The target is a BON domain-containing protein from Actinomycetota.

Target sequence: MHAVAEPPVTPTPVGAEELVRPVLDQRRVVVRLRDGETILVGGSPSYEDALVLAQKTILELGDVGEGEWPMLGDRFVNPDAIVSVDVLRWT

Starting nanobody, numbered sequentially along the chain: QVQLQESGGGLVQPGGSLRLSCAASGRTISGYLASWFRQAPGKEREFVAVANASGRLAFYADSVQGRFTVSRDDAKNTVYLQMNSLKPEDTAVYYCAIEGGLLRGNLESYWGQGTQVTVSA

Predicted starting complex, target first:
Amino acid sequence: MHAVAEPPVTPTPVGAEELVRPVLDQRRVVVRLRDGETILVGGSPSYEDALVLAQKTILELGDVGEGEWPMLGDRFVNPDAIVSVDVLRWT
Amino acid sequence: QVQLQESGGGLVQPGGSLRLSCAASGRTISGYLASWFRQAPGKEREFVAVANASGRLAFYADSVQGRFTVSRDDAKNTVYLQMNSLKPEDTAVYYCAIEGGLLRGNLESYWGQGTQVTVSA
């Protein structure tokens, strides 16, 4: 039998059925600033999901216009201060 | 009411090419990330490609890198996936999606209903 799964109307951001994962496998994506400070973008249950989130962050940063300061967390950040997007273990 | 409709799927021989289209209505795709996913029978849905809002940057799954190209035409409100050098492993239902930007606080996402691509001799 052909399993026909309709895509969700509102897809969940990361592995909906497995939102709770072992702490050692969970990852976070941060934006690292020139002064060494990091800003949390989000967390993911696996490295592969975190990589997708990091890639989307990079794509969005690539669309920041002249004079535009993206909001990261609760801050508007000068994009010239951003040096990397990191995938880290949760702790 | 936002709707995404994929088209251009079909049966193709290995080594062949197809171009998928995803026409959006009810909202401009301008400002959204544009992405493609696929799901083969008995497998989990997997990421294929994503392009930023300008269309200048894209990322691809390793399995399709160099063979598939995502693009967009915001004037036609349409997202495309050019698929070249098709393999039987590419057989799947292909879905397009547009996603709001996390950096702009837009958590919206919209999905199409899918189009079947079958690669078989």

Every structure and every binding outcome described here is computed; none is measured.

Step 1 pairs Leu33→Asp in CDR1 with Gly101→Leu in CDR3. Predicted affinity after the two mutations stands below that of the parent, the best design so far, which is therefore kept. In the parent, binder Leu33 lies against the target's Lys56 and Glu60, while Gly101 only grazes Glu60. The variant's modelled placement is too uncertain to give new contacts. Replacing a nonpolar side chain with a charged one probably costs packing at residue 33, but the two effects are not separated.

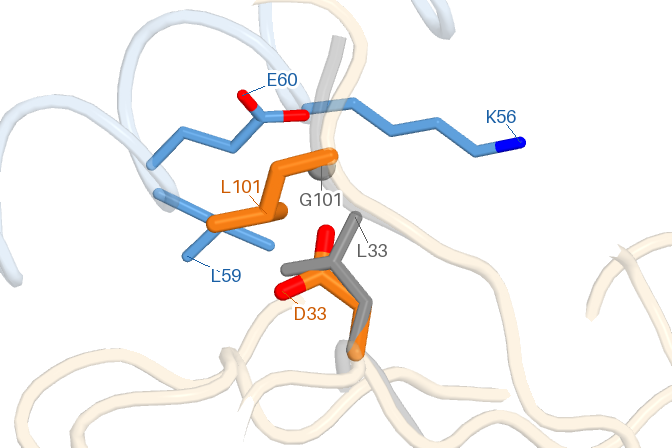
Leu33→Asp and Gly101→Leu, laid onto the earlier design's pose, with the old side chains gray, the new ones orange and target residues Lys56, Leu59 and Glu60 blue. Only one of the repeated predictions is pictured each time, with dashes for its possible hydrogen bonds; the text follows the consensus of the predictions, so the two can differ.

Step 2 makes two CDR3 mutations, Leu102→Ile and Ser109→Ile. Against the parent, the pair is predicted to leave the nanobody a better binder, and both mutations carry forward. Residue 102 keeps its backbone hydrogen bond to the target's Glu60 and now also packs against Leu53. Ile109, where serine had no steady contact, comes just within reach of the target's Ala5. The added nonpolar surface may help, although the pose also shifts and binder Phe59 gives up contacts with Ile58 and Leu59.

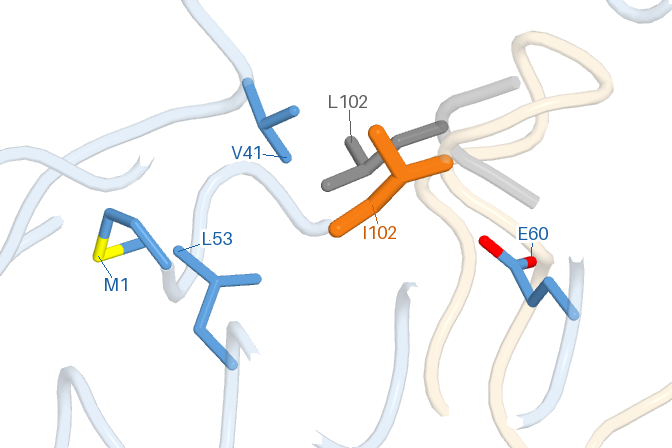
Leu102→Ile, shown with target residues Met1, Val41, Leu53 and Glu60.

Step 3 combines Phe59→Thr in CDR2 with Ile102→Asn in CDR3. Once both are in the sequence, predicted affinity is lower, and the parent stays. Thr59 still touches the target's Gln55, as Phe59 did. Asn102 retains the backbone hydrogen bond to Glu60 but exchanges Leu53 for Val41. A polar side chain is probably a weaker partner for these nonpolar target residues; how much the smaller residue 59 contributes is unknown.

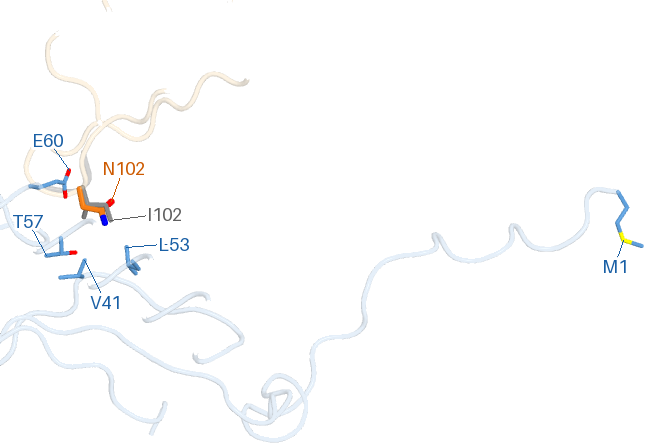
Ile102→Asn, shown with target residues Met1, Val41, Leu53, Thr57 and Glu60.

Step 4 changes two CDR2 residues, Leu57→Thr and Phe59→Tyr. Carrying both, the modelled complex appears about as stable as the parent, which is retained. Tyr59 keeps contact with the target's Gln55 and adds Val52, plausibly because it preserves the aromatic ring. Thr57 loses the packing that Leu57 has on Gly62 and comes only near Leu59. Binder Asn52 also loses its side-chain hydrogen bond to the backbone of Leu59.

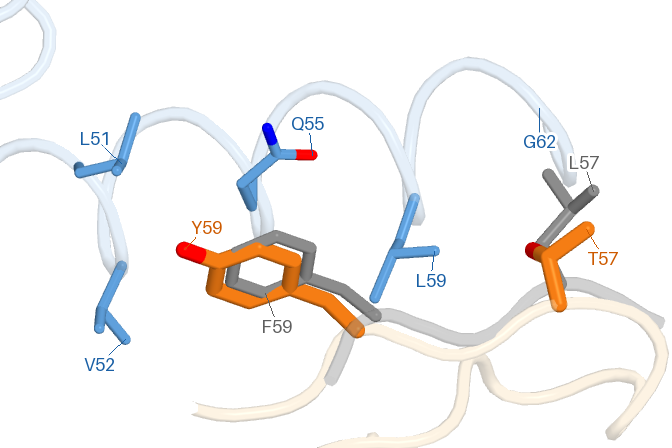
Phe59→Tyr and Leu57→Thr, shown with target residues Leu51, Val52, Gln55, Leu59 and Gly62.

Step 5 tests Ile102→Met and Ile109→Gln, both in CDR3. Predicted affinity after this pair stands below that of the parent, so neither mutation is kept. Met102 actually reaches more of the target, packing on Val41, Leu53 and Thr57 while its backbone still bonds to Glu60. Gln109 loses the slight contact that Ile109 makes with Ala5. The contact count at residue 102 therefore does not explain the result.

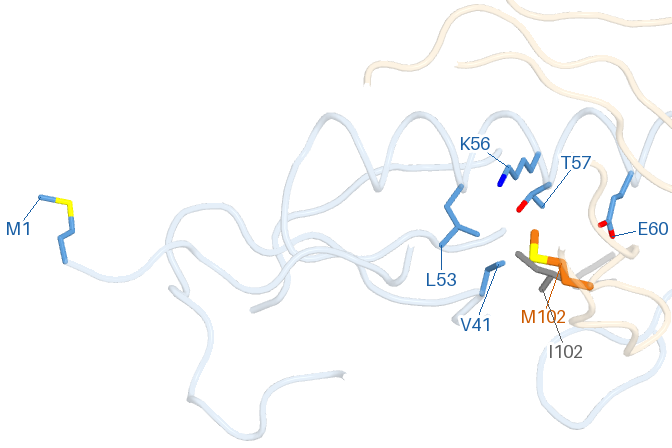
Ile102→Met, shown with target residues Met1, Val41, Leu53, Lys56, Thr57 and Glu60.

Step 6 joins Leu33→Thr in CDR1 to Arg104→Ser in CDR3. Against the parent, the double mutant is predicted to be a far poorer binder, and the parent stands. Before the change, Leu33 packs on the target's Lys56 and Glu60, and Arg104 forms a salt bridge with Glu68. No reliable placement emerges for the variant. Serine carries no charge to pair with Glu68 and threonine offers less nonpolar surface, so either loss could contribute.

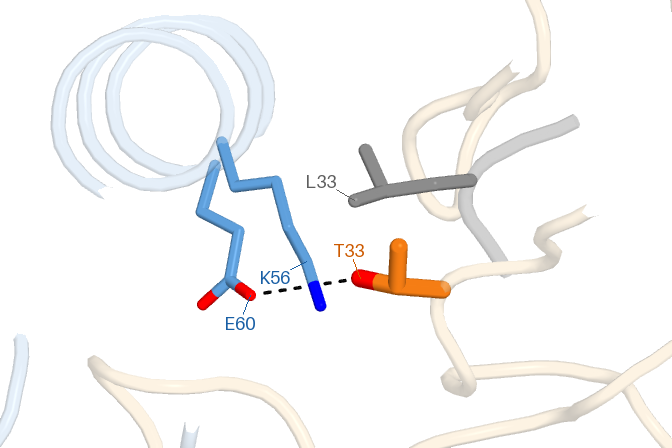
Leu33→Thr, shown with target residues Lys56 and Glu60.

Step 7 introduces Asn52→Lys in CDR2 and Arg104→Gly in CDR3. Once both are present, predicted affinity is far lower, and the parent remains in use. The parent's Asn52 packs on the target's Leu59 and Asp63, with side-chain hydrogen bonds to Asp63 and to the backbone of Leu59; Arg104 pairs with Glu68. The new contacts cannot be read with confidence. Glycine certainly cannot supply arginine's charge, but the share due to lysine is unresolved.

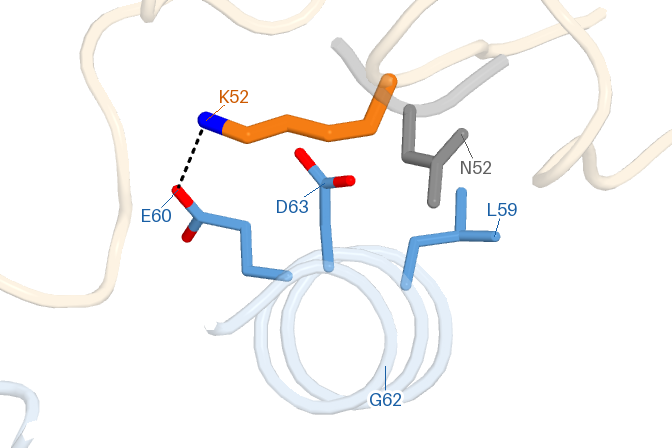
Asn52→Lys, shown with target residues Leu59, Glu60, Gly62 and Asp63.

Step 8 makes Ile102→Gly and Leu107→Met in CDR3. Carrying them, the modelled complex appears less stable than the parent, which is kept. Gly102 preserves the backbone hydrogen bond to the target's Glu60 but has no side chain to pack on Leu53, a likely cost. Residue 107 has no steady target contact in either form. Binder Phe59 regains Ile58 and Leu59, yet this does not rescue the prediction.

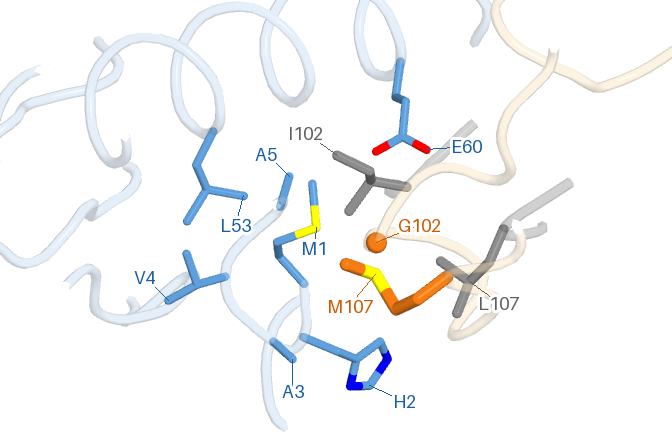
Ile102→Gly and Leu107→Met, shown with target residues Met1, His2, Ala3, Val4, Ala5, Leu53 and Glu60.

Step 9 puts Leu33→Asp in CDR1 together with Leu57→Phe in CDR2. Predicted affinity after the pair stands far below that of the parent, and both mutations are dropped. The parent's Leu33 packs on the target's Lys56 and Glu60, and its Leu57 on Gly62. The variant's pose is not dependable enough to show what replaces them. Loss of nonpolar surface at residue 33 is again a reasonable inference, while the effect of phenylalanine remains open.

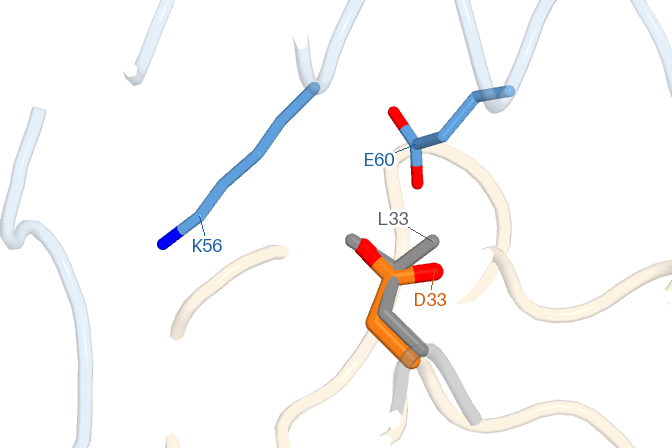
Leu33→Asp, laid onto the earlier design's pose and shown with target residues Lys56 and Glu60.

Step 10 changes CDR3 by Glu99→Trp and Leu107→Asn. Against the parent, the variant is predicted to be a far poorer binder, so the parent is unchanged. Glu99 forms a salt bridge with the target's Lys56; Leu107 makes no steady contact. Tryptophan is large but uncharged, and losing the charge pair probably matters. The modelled placement is too uncertain to reveal any compensating contacts.

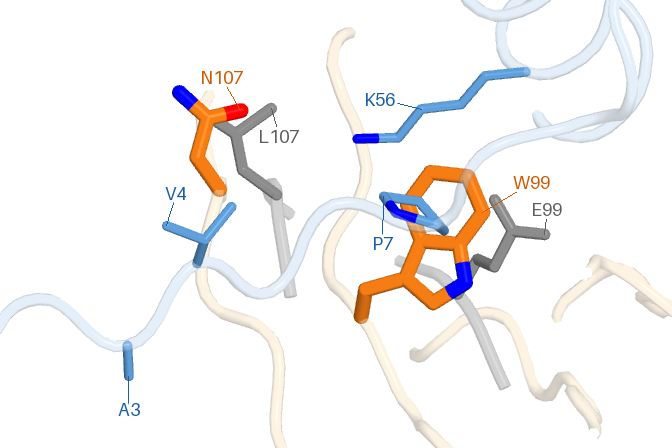
Glu99→Trp and Leu107→Asn, shown with target residues Ala3, Val4, Pro7 and Lys56.

Step 11 combines Leu57→Asn in CDR2 with Ile102→Leu in CDR3. Once both are in the sequence, predicted affinity is about unchanged, and the parent is retained. Leu102 keeps both the packing on the target's Leu53 and the backbone hydrogen bond to Glu60, as expected for a similarly sized nonpolar residue. Asn57 leaves Gly62 and sits near Leu59, while binder Asn52 loses its hydrogen bond to the Leu59 backbone.

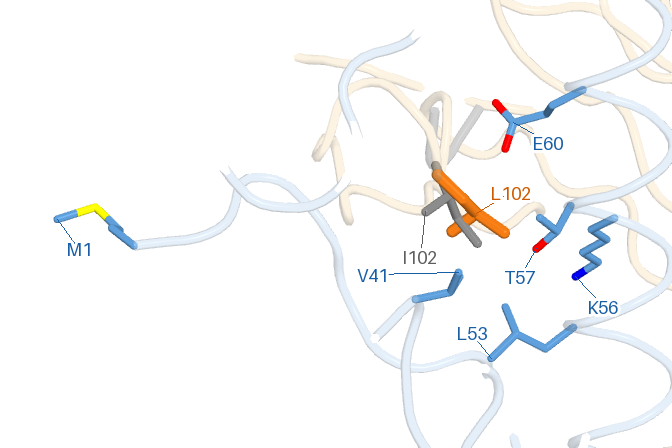
Ile102→Leu, shown with target residues Met1, Val41, Leu53, Lys56, Thr57 and Glu60.

Step 12 pairs Leu57→Asn in CDR2 with Leu107→Gly in CDR3. Carrying them, the modelled complex appears more stable than the parent, and both mutations carry forward. Asn57 again trades Gly62 for a marginal approach to Leu59, and residue 107 still has no steady contact. Elsewhere, binder Phe47 and Glu99 gain packing on the target's Lys56, but Ile102 loses Leu53 and Leu103 loses Leu61. These mixed changes do not settle which mutation helps, or why.

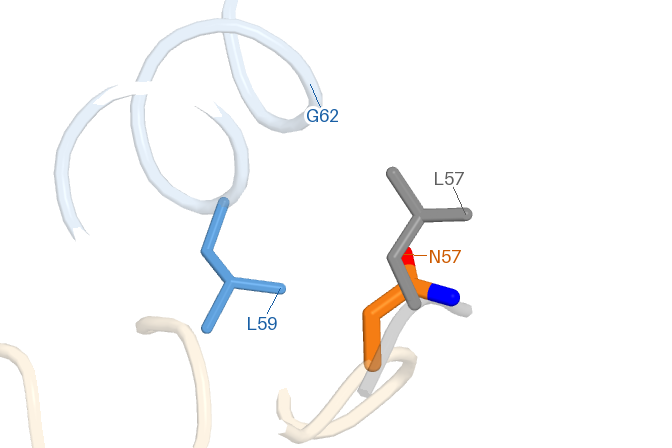
Leu57→Asn, shown with target residues Leu59 and Gly62.

Step 13 tests Phe59→Gln in CDR2 with Gly100→Ser in CDR3. Predicted affinity after the two mutations stands far below that of the parent, which is kept. Phe59 packs on the target's Val52 and Gln55; Gln59 packs on Leu59 instead. Residue 100 stays at the margin of Glu60. Losing the aromatic ring is a plausible cause, despite new contacts from binder Leu103 and Arg104, but serine's share is not isolated.

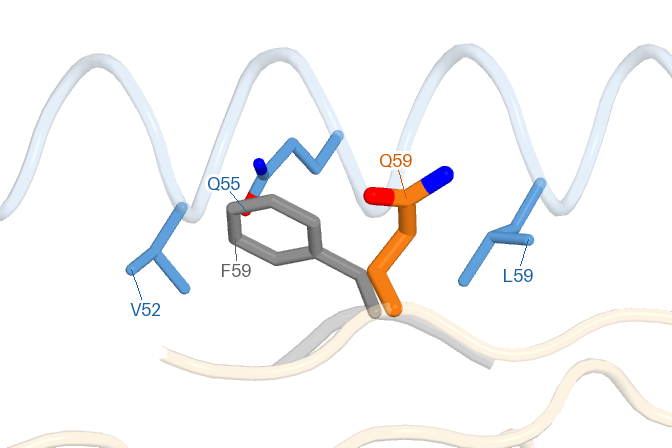
Phe59→Gln, shown with target residues Val52, Gln55 and Leu59.

Step 14 brings Arg56→Asn in CDR2 and Gly101→Ile in CDR3. Against the parent, the pair is predicted to give a better binder, and both mutations carry forward. Asn56 gives up arginine's salt bridge with the target's Asp63. Ile101, by contrast, packs on Leu53, Lys56, Thr57 and Glu60 and adds a backbone hydrogen bond to Glu60, where glycine barely made contact. The gained nonpolar surface may outweigh the lost charge pair, though the mutations are not tested apart.

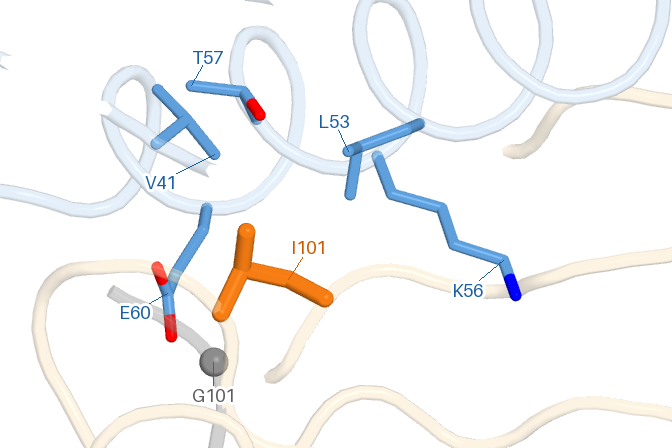
Gly101→Ile, shown with target residues Val41, Leu53, Lys56, Thr57 and Glu60.

Step 15 makes Glu99→Leu and Leu103→Phe in CDR3. Once both are present, predicted affinity is far lower, and the parent stays. Glu99 packs on and forms a salt bridge with the target's Lys56; Leu103 packs on Glu60, Leu61 and Pro70 and has a backbone hydrogen bond to Glu60. The variant yields no trustworthy pose. Leucine cannot replace glutamate's charge, a probable cost, but phenylalanine may also contribute.

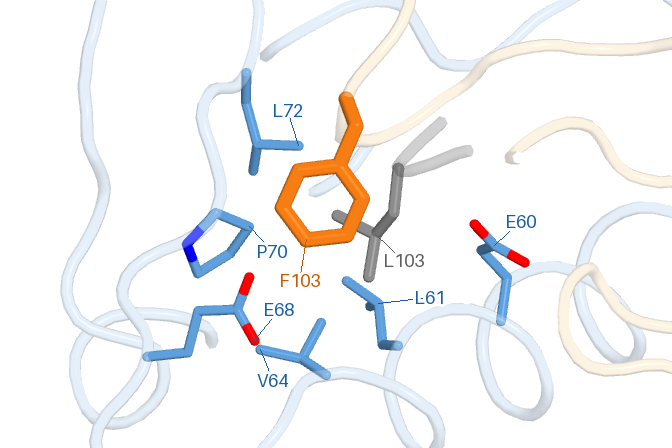
Leu103→Phe, shown with target residues Glu60, Leu61, Val64, Glu68, Pro70 and Leu72.

Step 16 combines Phe59→Asp in CDR2 with Leu103→Phe in CDR3. Carrying them, the modelled complex appears far less stable than the parent, which is retained. Asp59 only skirts the target's Gln55 and Leu59, losing the packing on Val52 and Gln55. Phe103 keeps its backbone hydrogen bond to Glu60 and gains Val64 and Glu68, but loses Leu61. Exchanging an aromatic side chain for a small charged one is a likely penalty; the effect of Phe103 is not separable.

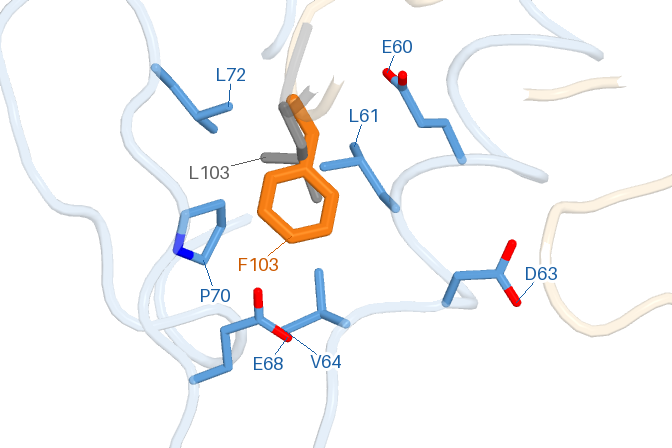
Leu103→Phe, shown with target residues Glu60, Leu61, Asp63, Val64, Glu68, Pro70 and Leu72.

Step 17 joins Leu33→Thr in CDR1 to Phe59→Tyr in CDR2. Predicted affinity after the pair stands far below that of the parent, so neither mutation is kept. Leu33 here packs on the target's Lys56, Leu59 and Glu60, and Phe59 on Val52 and Gln55. The new arrangement cannot be modelled reliably. Reduced nonpolar surface at residue 33 is the likelier problem, since Phe59→Tyr is tolerated in step 4, albeit in an earlier parent.

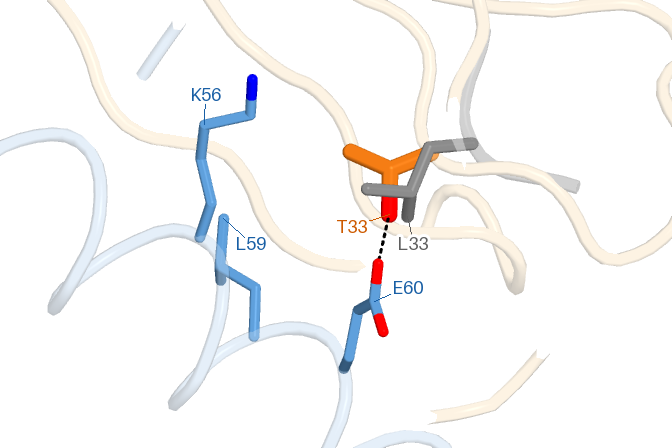
Leu33→Thr, shown with target residues Lys56, Leu59 and Glu60.

The best design overall is the parent established in step 14, predicted to bind far better than the starting nanobody. It carries Arg56→Asn, Leu57→Asn, Gly101→Ile, Leu102→Ile, Leu107→Gly and Ser109→Ile.

Final sequence: QVQLQESGGGLVQPGGSLRLSCAASGRTISGYLASWFRQAPGKEREFVAVANASGNNAFYADSVQGRFTVSRDDAKNTVYLQMNSLKPEDTAVYYCAIEGIILRGNGEIYWGQGTQVTVSA

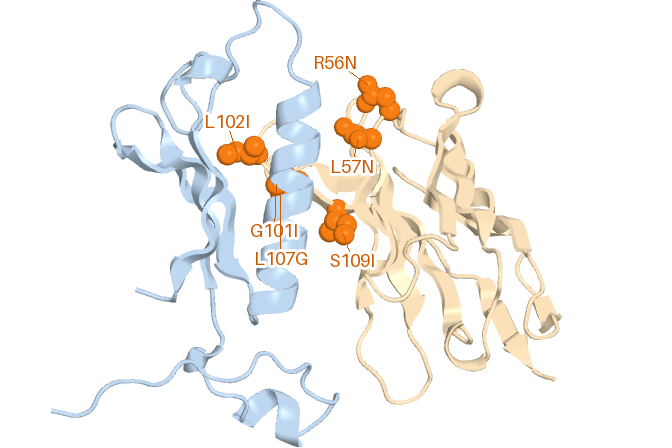
The whole final complex, with the target pale blue, the binder pale orange and the side chains that differ from the start shown as orange spheres.

For this target, the predictions favor a nonpolar CDR1 and CDR3 surface flanked by well-placed polar groups. Leucine at binder residue 33 suits Lys56, Leu59 and Glu60 of the target; aspartate and threonine there always accompany a loss. Glutamate at 99 offers charge pairing with Lys56, and neither tryptophan nor leucine replaces it successfully. Isoleucine at 101 appears useful, while isoleucine or leucine is favored at 102 over asparagine, glycine or, less explicably, methionine. Leucine at 103 is the safer choice, since both variants with phenylalanine fare far worse.

In CDR2, residue 59 favors an aromatic side chain facing Val52 and Gln55; threonine, glutamine and aspartate are best avoided. Asn52 is worth keeping for its contacts with Leu59 and Asp63, as is Arg104, whose replacements by serine and glycine both accompany large losses. Residue 57 tolerates small polar side chains, and Arg56 can apparently be given up when Ile101 is gained. Most of these mutations are tested in pairs, so the preferences are guides to further design rather than isolated effects.